Editing a nanobody against a Rhodoferax D-Ala-D-Ala carboxypeptidase family metallohydrolase

Target sequence: MQLSSHFELNELIVSELAARRGIANDPTPEVIDNLRRLCQSVLEPLRVKLGRPVVITSGYRCAALNSAVGGSPTSHHVLGRAADVLVPGLAPLLVCQTAQQMKLPCVQIIHEFGRWAHLSVGQPGTVPELLTASLAAGKTVYTRGLCHV

Starting nanobody, numbered sequentially along the chain: QVQLQESGGGLVQAGGSLRLSCAASGGTFIIIAVGWFRQAPGKEREFVAASVWSSGSTYYADSVRGRFTISRDNAKNTVYLEMNSLKPEDTAVYYCAAYVKGGGSLEVADDYNFWGQGTQVTVSS

Modelled complex:
Amino acid sequence: MQLSSHFELNELIVSELAARRGIANDPTPEVIDNLRRLCQSVLEPLRVKLGRPVVITSGYRCAALNSAVGGSPTSHHVLGRAADVLVPGLAPLLVCQTAQQMKLPCVQIIHEFGRWAHLSVGQPGTVPELLTASLAAGKTVYTRGLCHV
Amino acid sequence: QVQLQESGGGLVQAGGSLRLSCAASGGTFIIIAVGWFRQAPGKEREFVAASVWSSGSTYYADSVRGRFTISRDNAKNTVYLEMNSLKPEDTAVYYCAAYVKGGGSLEVADDYNFWGQGTQVTVSS
Repeated sequence: MQLSSHFELNELIVSELAARRGIANDPTPEVIDNLRRLCQSVLEPLRVKLGRPVVITSGYRCAALNSAVGGSPTSHHVLGRAADVLVPGLAPLLVCQTAQQMKLPCVQIIHEFGRWAHLSVGQPGTVPELLTASLAAGKTVYTRGLCHV
Repeated sequence: QVQLQESGGGLVQAGGSLRLSCAASGGTFIIIAVGWFRQAPGKEREFVAASVWSSGSTYYADSVRGRFTISRDNAKNTVYLEMNSLKPEDTAVYYCAAYVKGGGSLEVADDYNFWGQGTQVTVSS
């Protein structure tokens, strides 16, 4: 099922952890609509701007899968409104900064651990929360802003 | 799926050294950190050391600090645990594990998502 020109439903829902643990990560029609909006409003414009493939490392996570990966109970992944992405050849911080500079309709832009960008979709005109996730003394911390880690 | 394979365990006299290896293969998960844990018979898994992928930061349990060194070889996709000045108390099955989602602590075994099968280390007195 195509969600947009370059993104299919499967790449937004596939999870090795879900398969390993027998978790059914099946989106509802409402979640699919959210994923379509995420792809059309955020991921496709970002792909065009960067001129490079945008690789989905995590998309929709059902409540059970979200718990299994240690995600927040209020995670936008549970609603199908977020994706964790990589862009080959670019640092994740640059991907986050590009999404911010383009004023994409993101609720959150998070630079995660120096390893990926977390992008969640909201309504047009939304001002994003900008965060950096890192490890301090072996524990996860969130810092305001898009920072080096 | 992510697979982790430990090697390098064995029998060694007290005061001796071993190098453990953890080779990572497969999977689509982005690893944030690799940790080493150990488990003696009848005990819970105990944190030993961890290496953070992006920063290169390392963390050690107090019981091994100064004796063990964690390192990695990016070309071989392998993490090493150099264990020096070994003591009989270091006898355990050693496991490597992958920390692929944040929100927790590197010292907590339950916060790691993927585990190797383990390698036995036995330190004789």

All structures and binding changes described here were predicted by computation, and none was observed in an experiment.

The first variant carried Y99F in the binder's CDR3, where Tyr99 only grazed the target's Leu135 and Thr140. The modeled edit appeared to enhance binding, and the variant replaced the starting design as the reference for comparison. Phe99 made the same faint contacts, so the gain had no clear source, though losing a hydroxyl may have suited the spot beside a leucine.

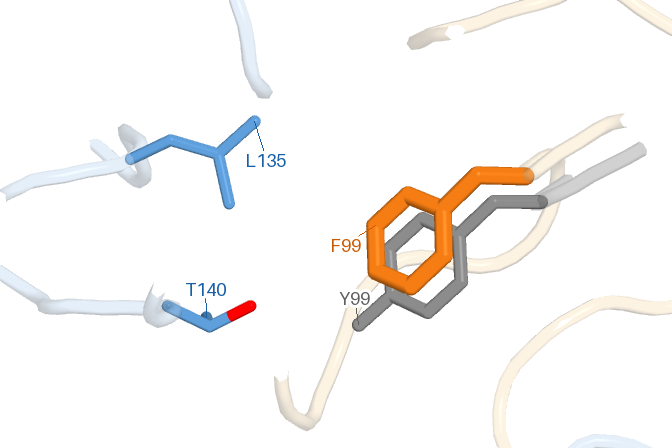
Y99F beside the target's Leu135 and Thr140, with the old side chain gray, the new one orange and target residues blue. Dashes in these pictures mark polar contacts in a single prediction; the text follows the consensus of the predictions, so the two can differ.

K101Y+F114Y changed two CDR3 residues: Lys101, which lay against the target's Val69, and Phe114, which lay against its Arg20. The predicted affinity improved, and both edits were kept. Tyr101 reached the target's Leu17 as well as Val69, while Tyr114 added a hydrogen bond to its Glu16. CDR1 also gained backbone hydrogen bonds to the target's Arg115. A ring on a hydrophobic patch and a hydroxyl near a carboxylate could each have helped.

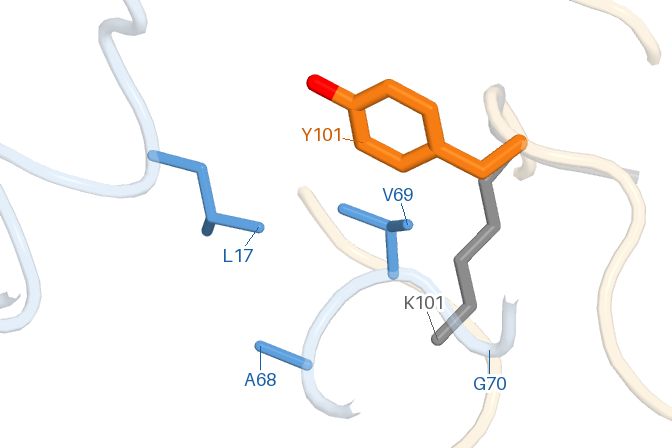
K101Y with the target's Leu17, Ala68, Val69 and Gly70.

E107K reversed the charge of a CDR3 residue that had no steady contact with the target. This edit was predicted to strengthen binding and joined the reference. Lys107 made no steady contact either, so the contacts did not explain the gain.

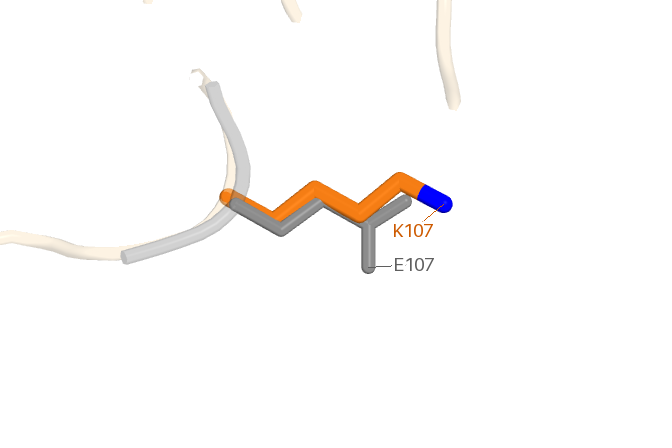
E107K, with no target residue close enough to be drawn.

G104S added a side chain to a CDR3 glycine that skimmed the target's Gly138, Lys139 and Thr140. For this variant, the predicted affinity declined, and the reference stood. Ser104 formed a backbone-to-backbone hydrogen bond with Thr140, but the binder's Gly102 lost its bond to that residue and Ser105 left Lys139. The loop seemed to have traded contacts unfavorably in this setting.

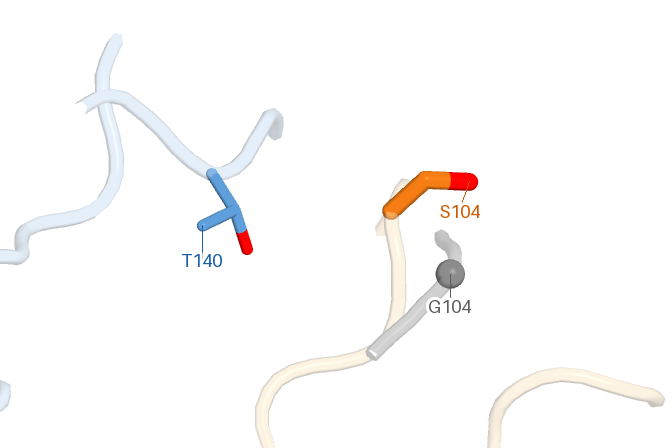
G104S next to the target's Thr140.

S54D+Y114K placed charges at two hydrogen-bonding positions. Ser54 in CDR2 had bonded to the backbone of the target's Phe113 and Gly114, and the binder's Tyr114 to Glu16. The modeled pair appeared to impair binding severely and was dropped. Asp54 formed a salt bridge with the target's Arg115, and Lys114 another with Glu16. However, the serine's bonds were gone and the lysine sat near the target's positive Arg20, costs that may have outweighed both bridges.

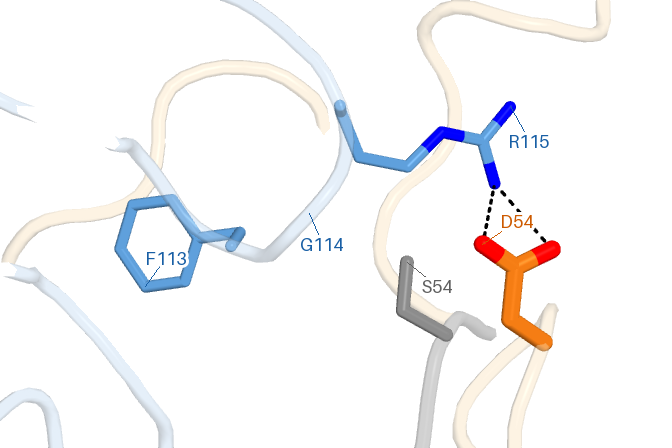
S54D with the target's Phe113, Gly114 and Arg115.

I32V+G102Q+S105Q came next. Ile32 in CDR1 had rested on the target's Phe113 and Trp116, while in CDR3 the Gly102 backbone bonded to Thr140 and Ser105 touched Lys139. Predicted affinity was badly compromised, and the edits were discarded. The variant could not be placed reliably on the target, so neither new contacts nor a responsible edit could be identified.

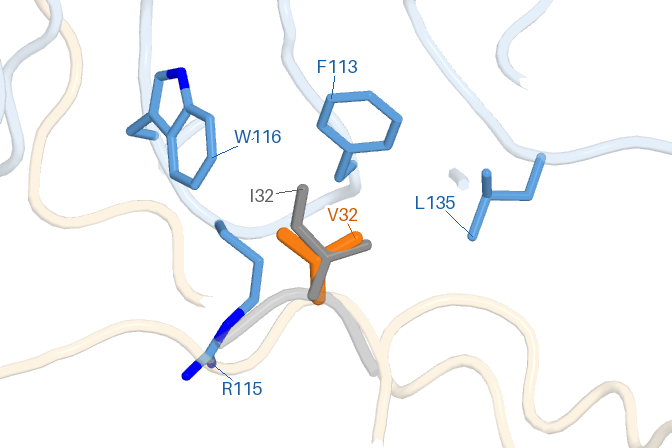
I32V laid onto the earlier design's pose, with the target's Phe113, Arg115, Trp116 and Leu135.

Y114F removed the hydroxyl from the CDR3 tyrosine that bonded to the target's Glu16 and leaned on Arg20. This reversal was predicted to weaken binding, so the tyrosine stayed. The phenylalanine still met Arg20 but could not bond to Glu16, which suggested that the hydroxyl had contributed to the earlier paired gain.

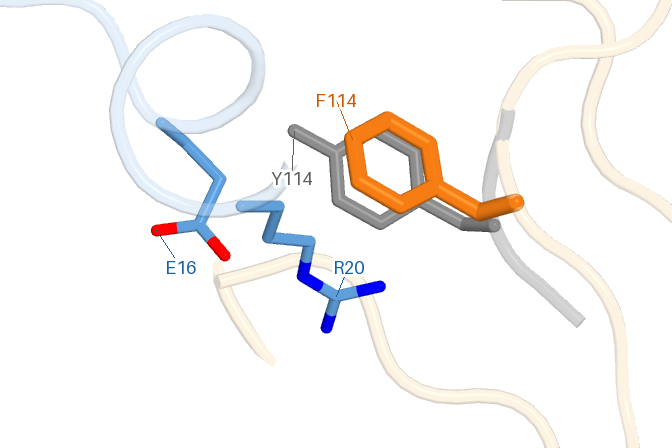
Y114F with the target's Glu16 and Arg20.

T28V altered a CDR1 residue whose backbone bonded to the target's Arg115. The predicted affinity held about steady, and the reference was retained. Val28 kept the bond, as might be expected of a contact that did not use the side chain.

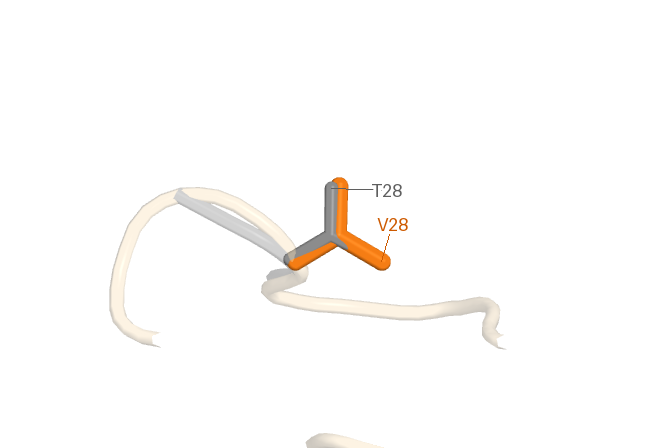
T28V, with no target residue near enough to be drawn.

S54R put a long, positive side chain where the CDR2 serine bonded to the backbone of the target's Phe113 and Gly114. In the model it appeared to impair binding greatly, and it was not kept. Arg54 merely brushed those residues and Val149, and the binder's Trp53 lost contact with the target's Arg115. The site probably favored a small side chain able to reach the backbone.

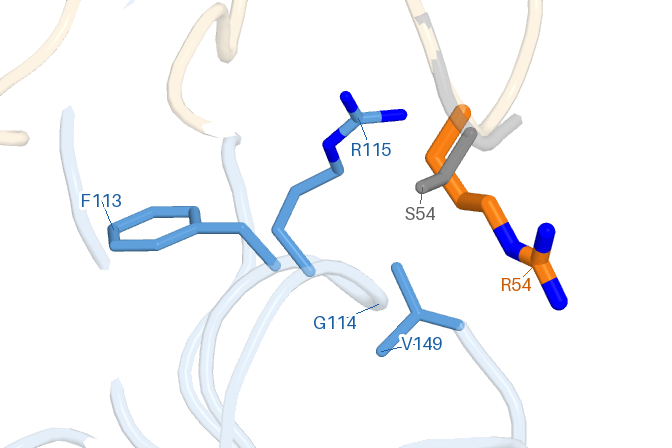
S54R with the target's Phe113, Gly114, Arg115 and Val149.

V52I+Y101Q+N113L changed Val52 in CDR2, which touched the target's Leu135, and two CDR3 residues: Tyr101, against Leu17 and Val69, and Asn113, whose backbone bonded to Arg20. Predicted affinity was heavily compromised, and the reference stood. Ile52 and Leu113 preserved the old contacts, whereas Gln101 touched Val69 and Gly70 but no longer Leu17. Losing the ring was a plausible cause, though it was not tested alone.

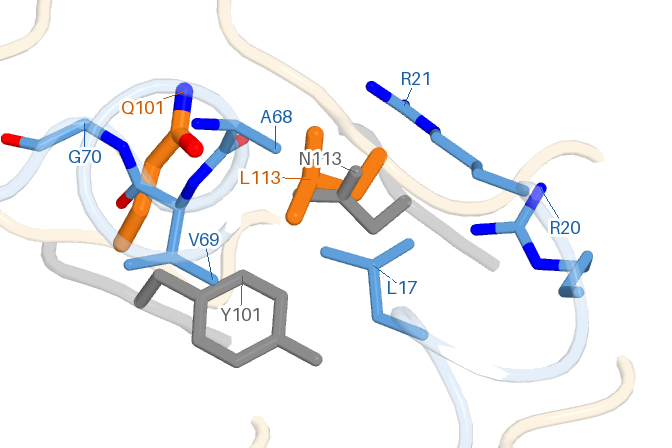
N113L and Y101Q with the target's Leu17, Arg20, Arg21, Ala68, Val69 and Gly70.

I30N+I31L+S55R spanned CDR1 and CDR2. Ile30 had touched the target's Thr57, the Ile31 backbone bonded to Arg115, and Ser55 grazed Val149. Together these edits were predicted to weaken binding greatly and were set aside. The CDR1 contacts survived and Arg55 settled against Val149, but the binder's Ser54 lost its bond to the target's Gly114. These modest shifts did not readily account for so large a drop.

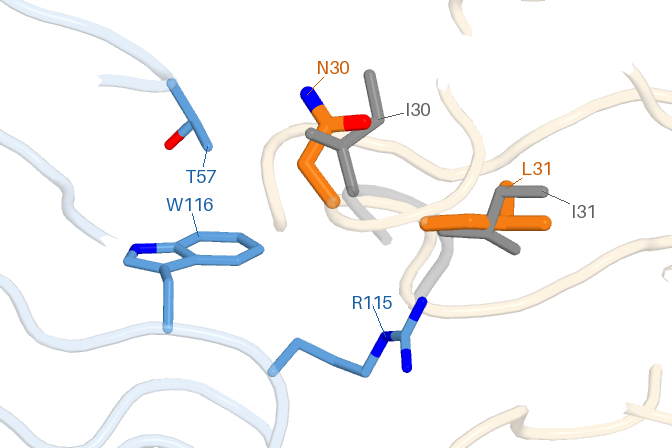
I30N and I31L with the target's Thr57, Arg115 and Trp116.

S54K+S105F enlarged two binder serines, one bonded to the backbone of the target's Phe113 and Gly114, the other lying against Lys139. The predicted affinity declined steeply, and neither edit was kept. No trustworthy binding geometry emerged. The outcome fitted the other replacements of Ser54, although Phe105 may have shared the blame.

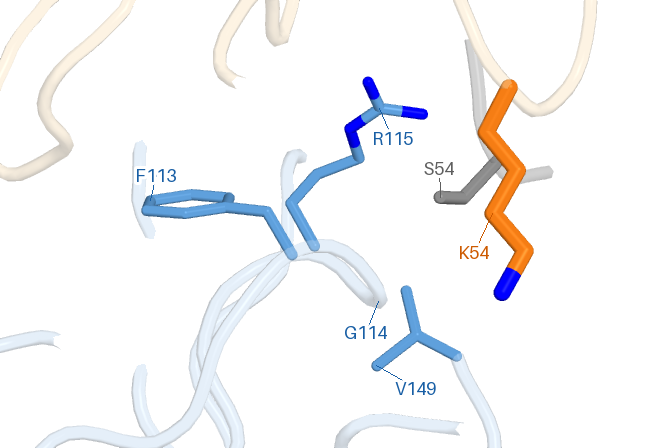
S54K with the target's Phe113, Gly114, Arg115 and Val149.

G104S+S105D+N113G reworked CDR3, where Gly104 skimmed target residues 138 to 140, Ser105 touched Lys139, and the Asn113 backbone bonded to Arg20. The modeled combination appeared to enhance binding and became the reference. Ser104 bonded backbone to backbone with Thr140, Asp105 lay against Lys139, and Gly113 gave up the Arg20 bond. The binder's Tyr59 also gained a hydrogen bond to the backbone of the target's Gly138. Since G104S alone had been unfavorable, its partners evidently mattered, perhaps through the negative charge placed beside Lys139.

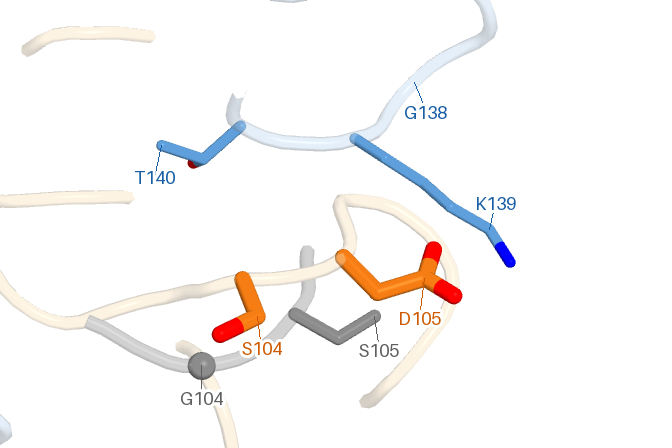
G104S and S105D with the target's Gly138, Lys139 and Thr140.

S55W+L106Q+Y114N touched two loops. Ser55 in CDR2 had grazed the target's Val149. In CDR3, Leu106 nestled against Leu135 and bonded to the Gly138 backbone, and Tyr114 bonded to Glu16. Predicted affinity was severely compromised, and the variant was dropped. Its position on the target was too uncertain to read, though replacing two well-engaged side chains at once was a likely burden.

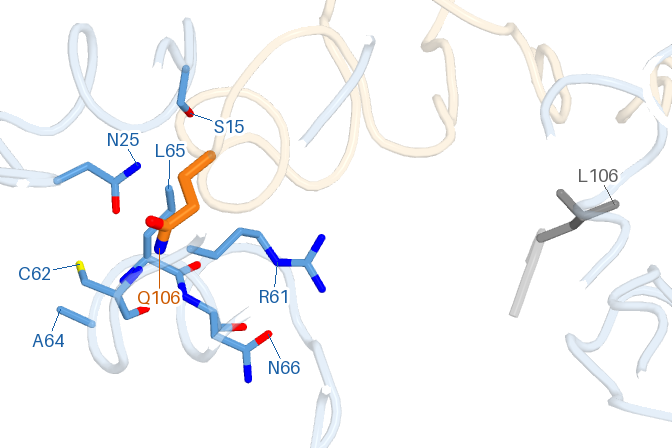
L106Q in the variant laid onto the earlier design's pose, with the target's Ser15, Asn25, Arg61, Cys62, Ala64, Leu65 and Asn66.

D105G stripped away the CDR3 side chain that lay against the target's Lys139. This single edit was predicted to weaken binding greatly, so Asp105 stayed. Gly105 made only glancing contacts, and the binder's Ser54 and Tyr59 each lost a hydrogen bond to the target backbone. The aspartate probably supplied both a complementary charge and a steadier loop than glycine could.

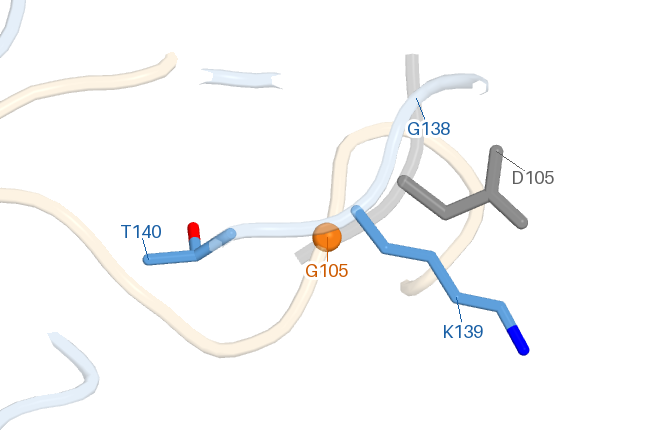
D105G with the target's Gly138, Lys139 and Thr140.

F99Y+S104G+D105G changed three CDR3 residues that met the target's Leu135, Thr140 and Lys139, respectively. The predicted affinity fell sharply, and the reference was unchanged. All three replacements made only faint contact. D105G had caused a large drop by itself, so this variant said little about the two reversions.

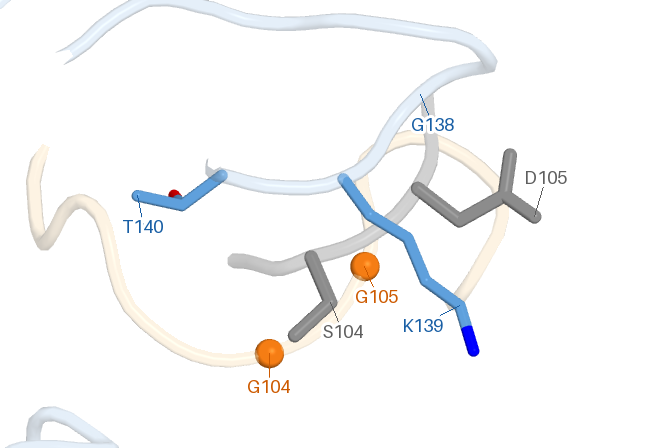
S104G and D105G with the target's Gly138, Lys139 and Thr140.

S104L enlarged the CDR3 residue whose backbone paired with that of the target's Thr140. The modeled edit appeared to leave binding essentially unaffected, and the serine was retained. Leu104 made the same bond, suggesting that the main chain mattered more here than the serine hydroxyl.

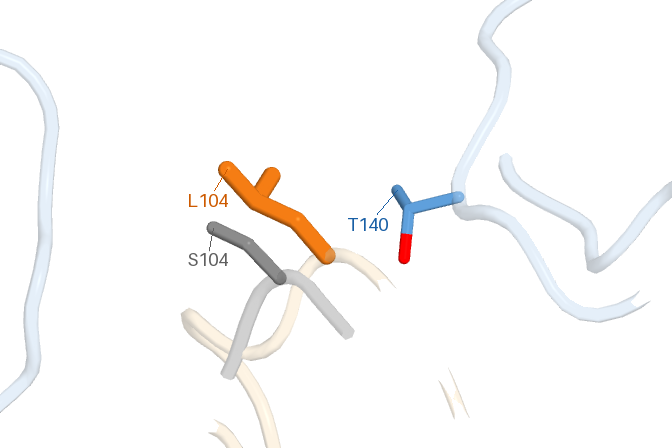
S104L next to the target's Thr140.

A33M lengthened a CDR1 residue that had only slight contact with the target's Leu135. Predicted affinity was greatly compromised, and the alanine stayed. The model gave no dependable arrangement of the complex, so crowding by the methionine remained only a possible explanation.

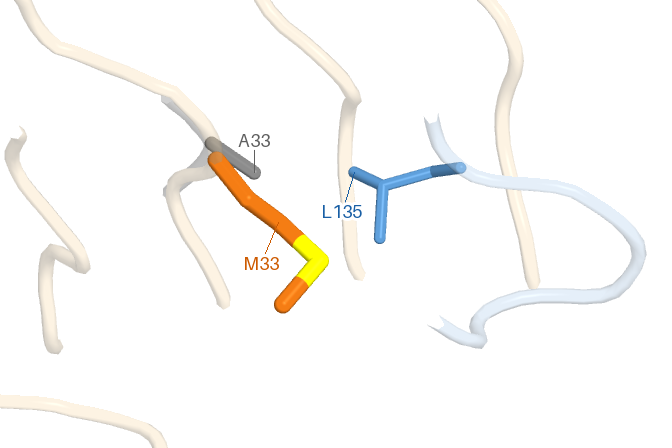
A33M laid onto the earlier design's pose, beside the target's Leu135.

The best design overall carried Y99F+K101Y+G104S+S105D+E107K+N113G+F114Y, all in CDR3. It was predicted to bind far better than the starting nanobody, with a confidently modeled interface.

Final sequence: QVQLQESGGGLVQAGGSLRLSCAASGGTFIIIAVGWFRQAPGKEREFVAASVWSSGSTYYADSVRGRFTISRDNAKNTVYLEMNSLKPEDTAVYYCAAFVYGGSDLKVADDYGYWGQGTQVTVSS

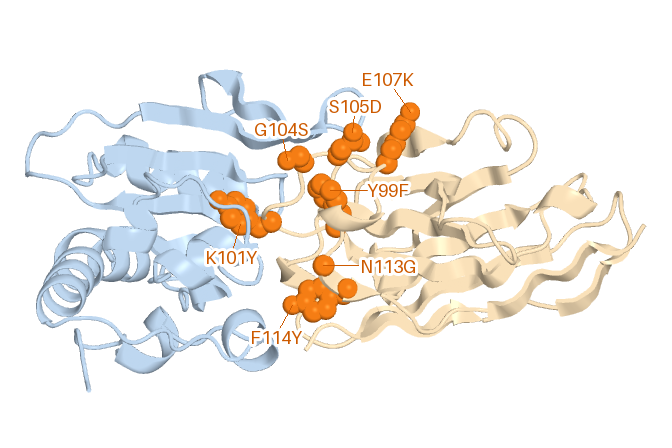
The final complex, with the target pale blue, the binder pale orange and the side chains that differ from the start as orange spheres.

Overall, the predictions favored a CDR3 whose backbone bonded to the target's Gly138 and Thr140, with aspartate at binder position 105 beside Lys139. They favored tyrosine at 114, offering a hydroxyl to the target's Glu16, and phenylalanine at 99 near its Leu135. Lysine at 107 helped for unclear reasons. Tyr101 by the target's Val69, Leu106 on its Leu135 and Ile32 on its Phe113 and Trp116 supplied nonpolar contact, although none was tested alone. The binder's Ser54 suited the target backbone at Phe113 and Gly114, flanked by Trp53 and the CDR1 backbone at Arg115.

Binder positions 28 and 104, which bonded through the main chain, each tolerated a hydrophobic replacement in the designs where it was tried. The predictions argued against charged residues at 54, methionine at 33, glycine at 105 and loss of the hydroxyl at 114. They also gave no reason to favor a new salt bridge bought at the cost of existing hydrogen bonds.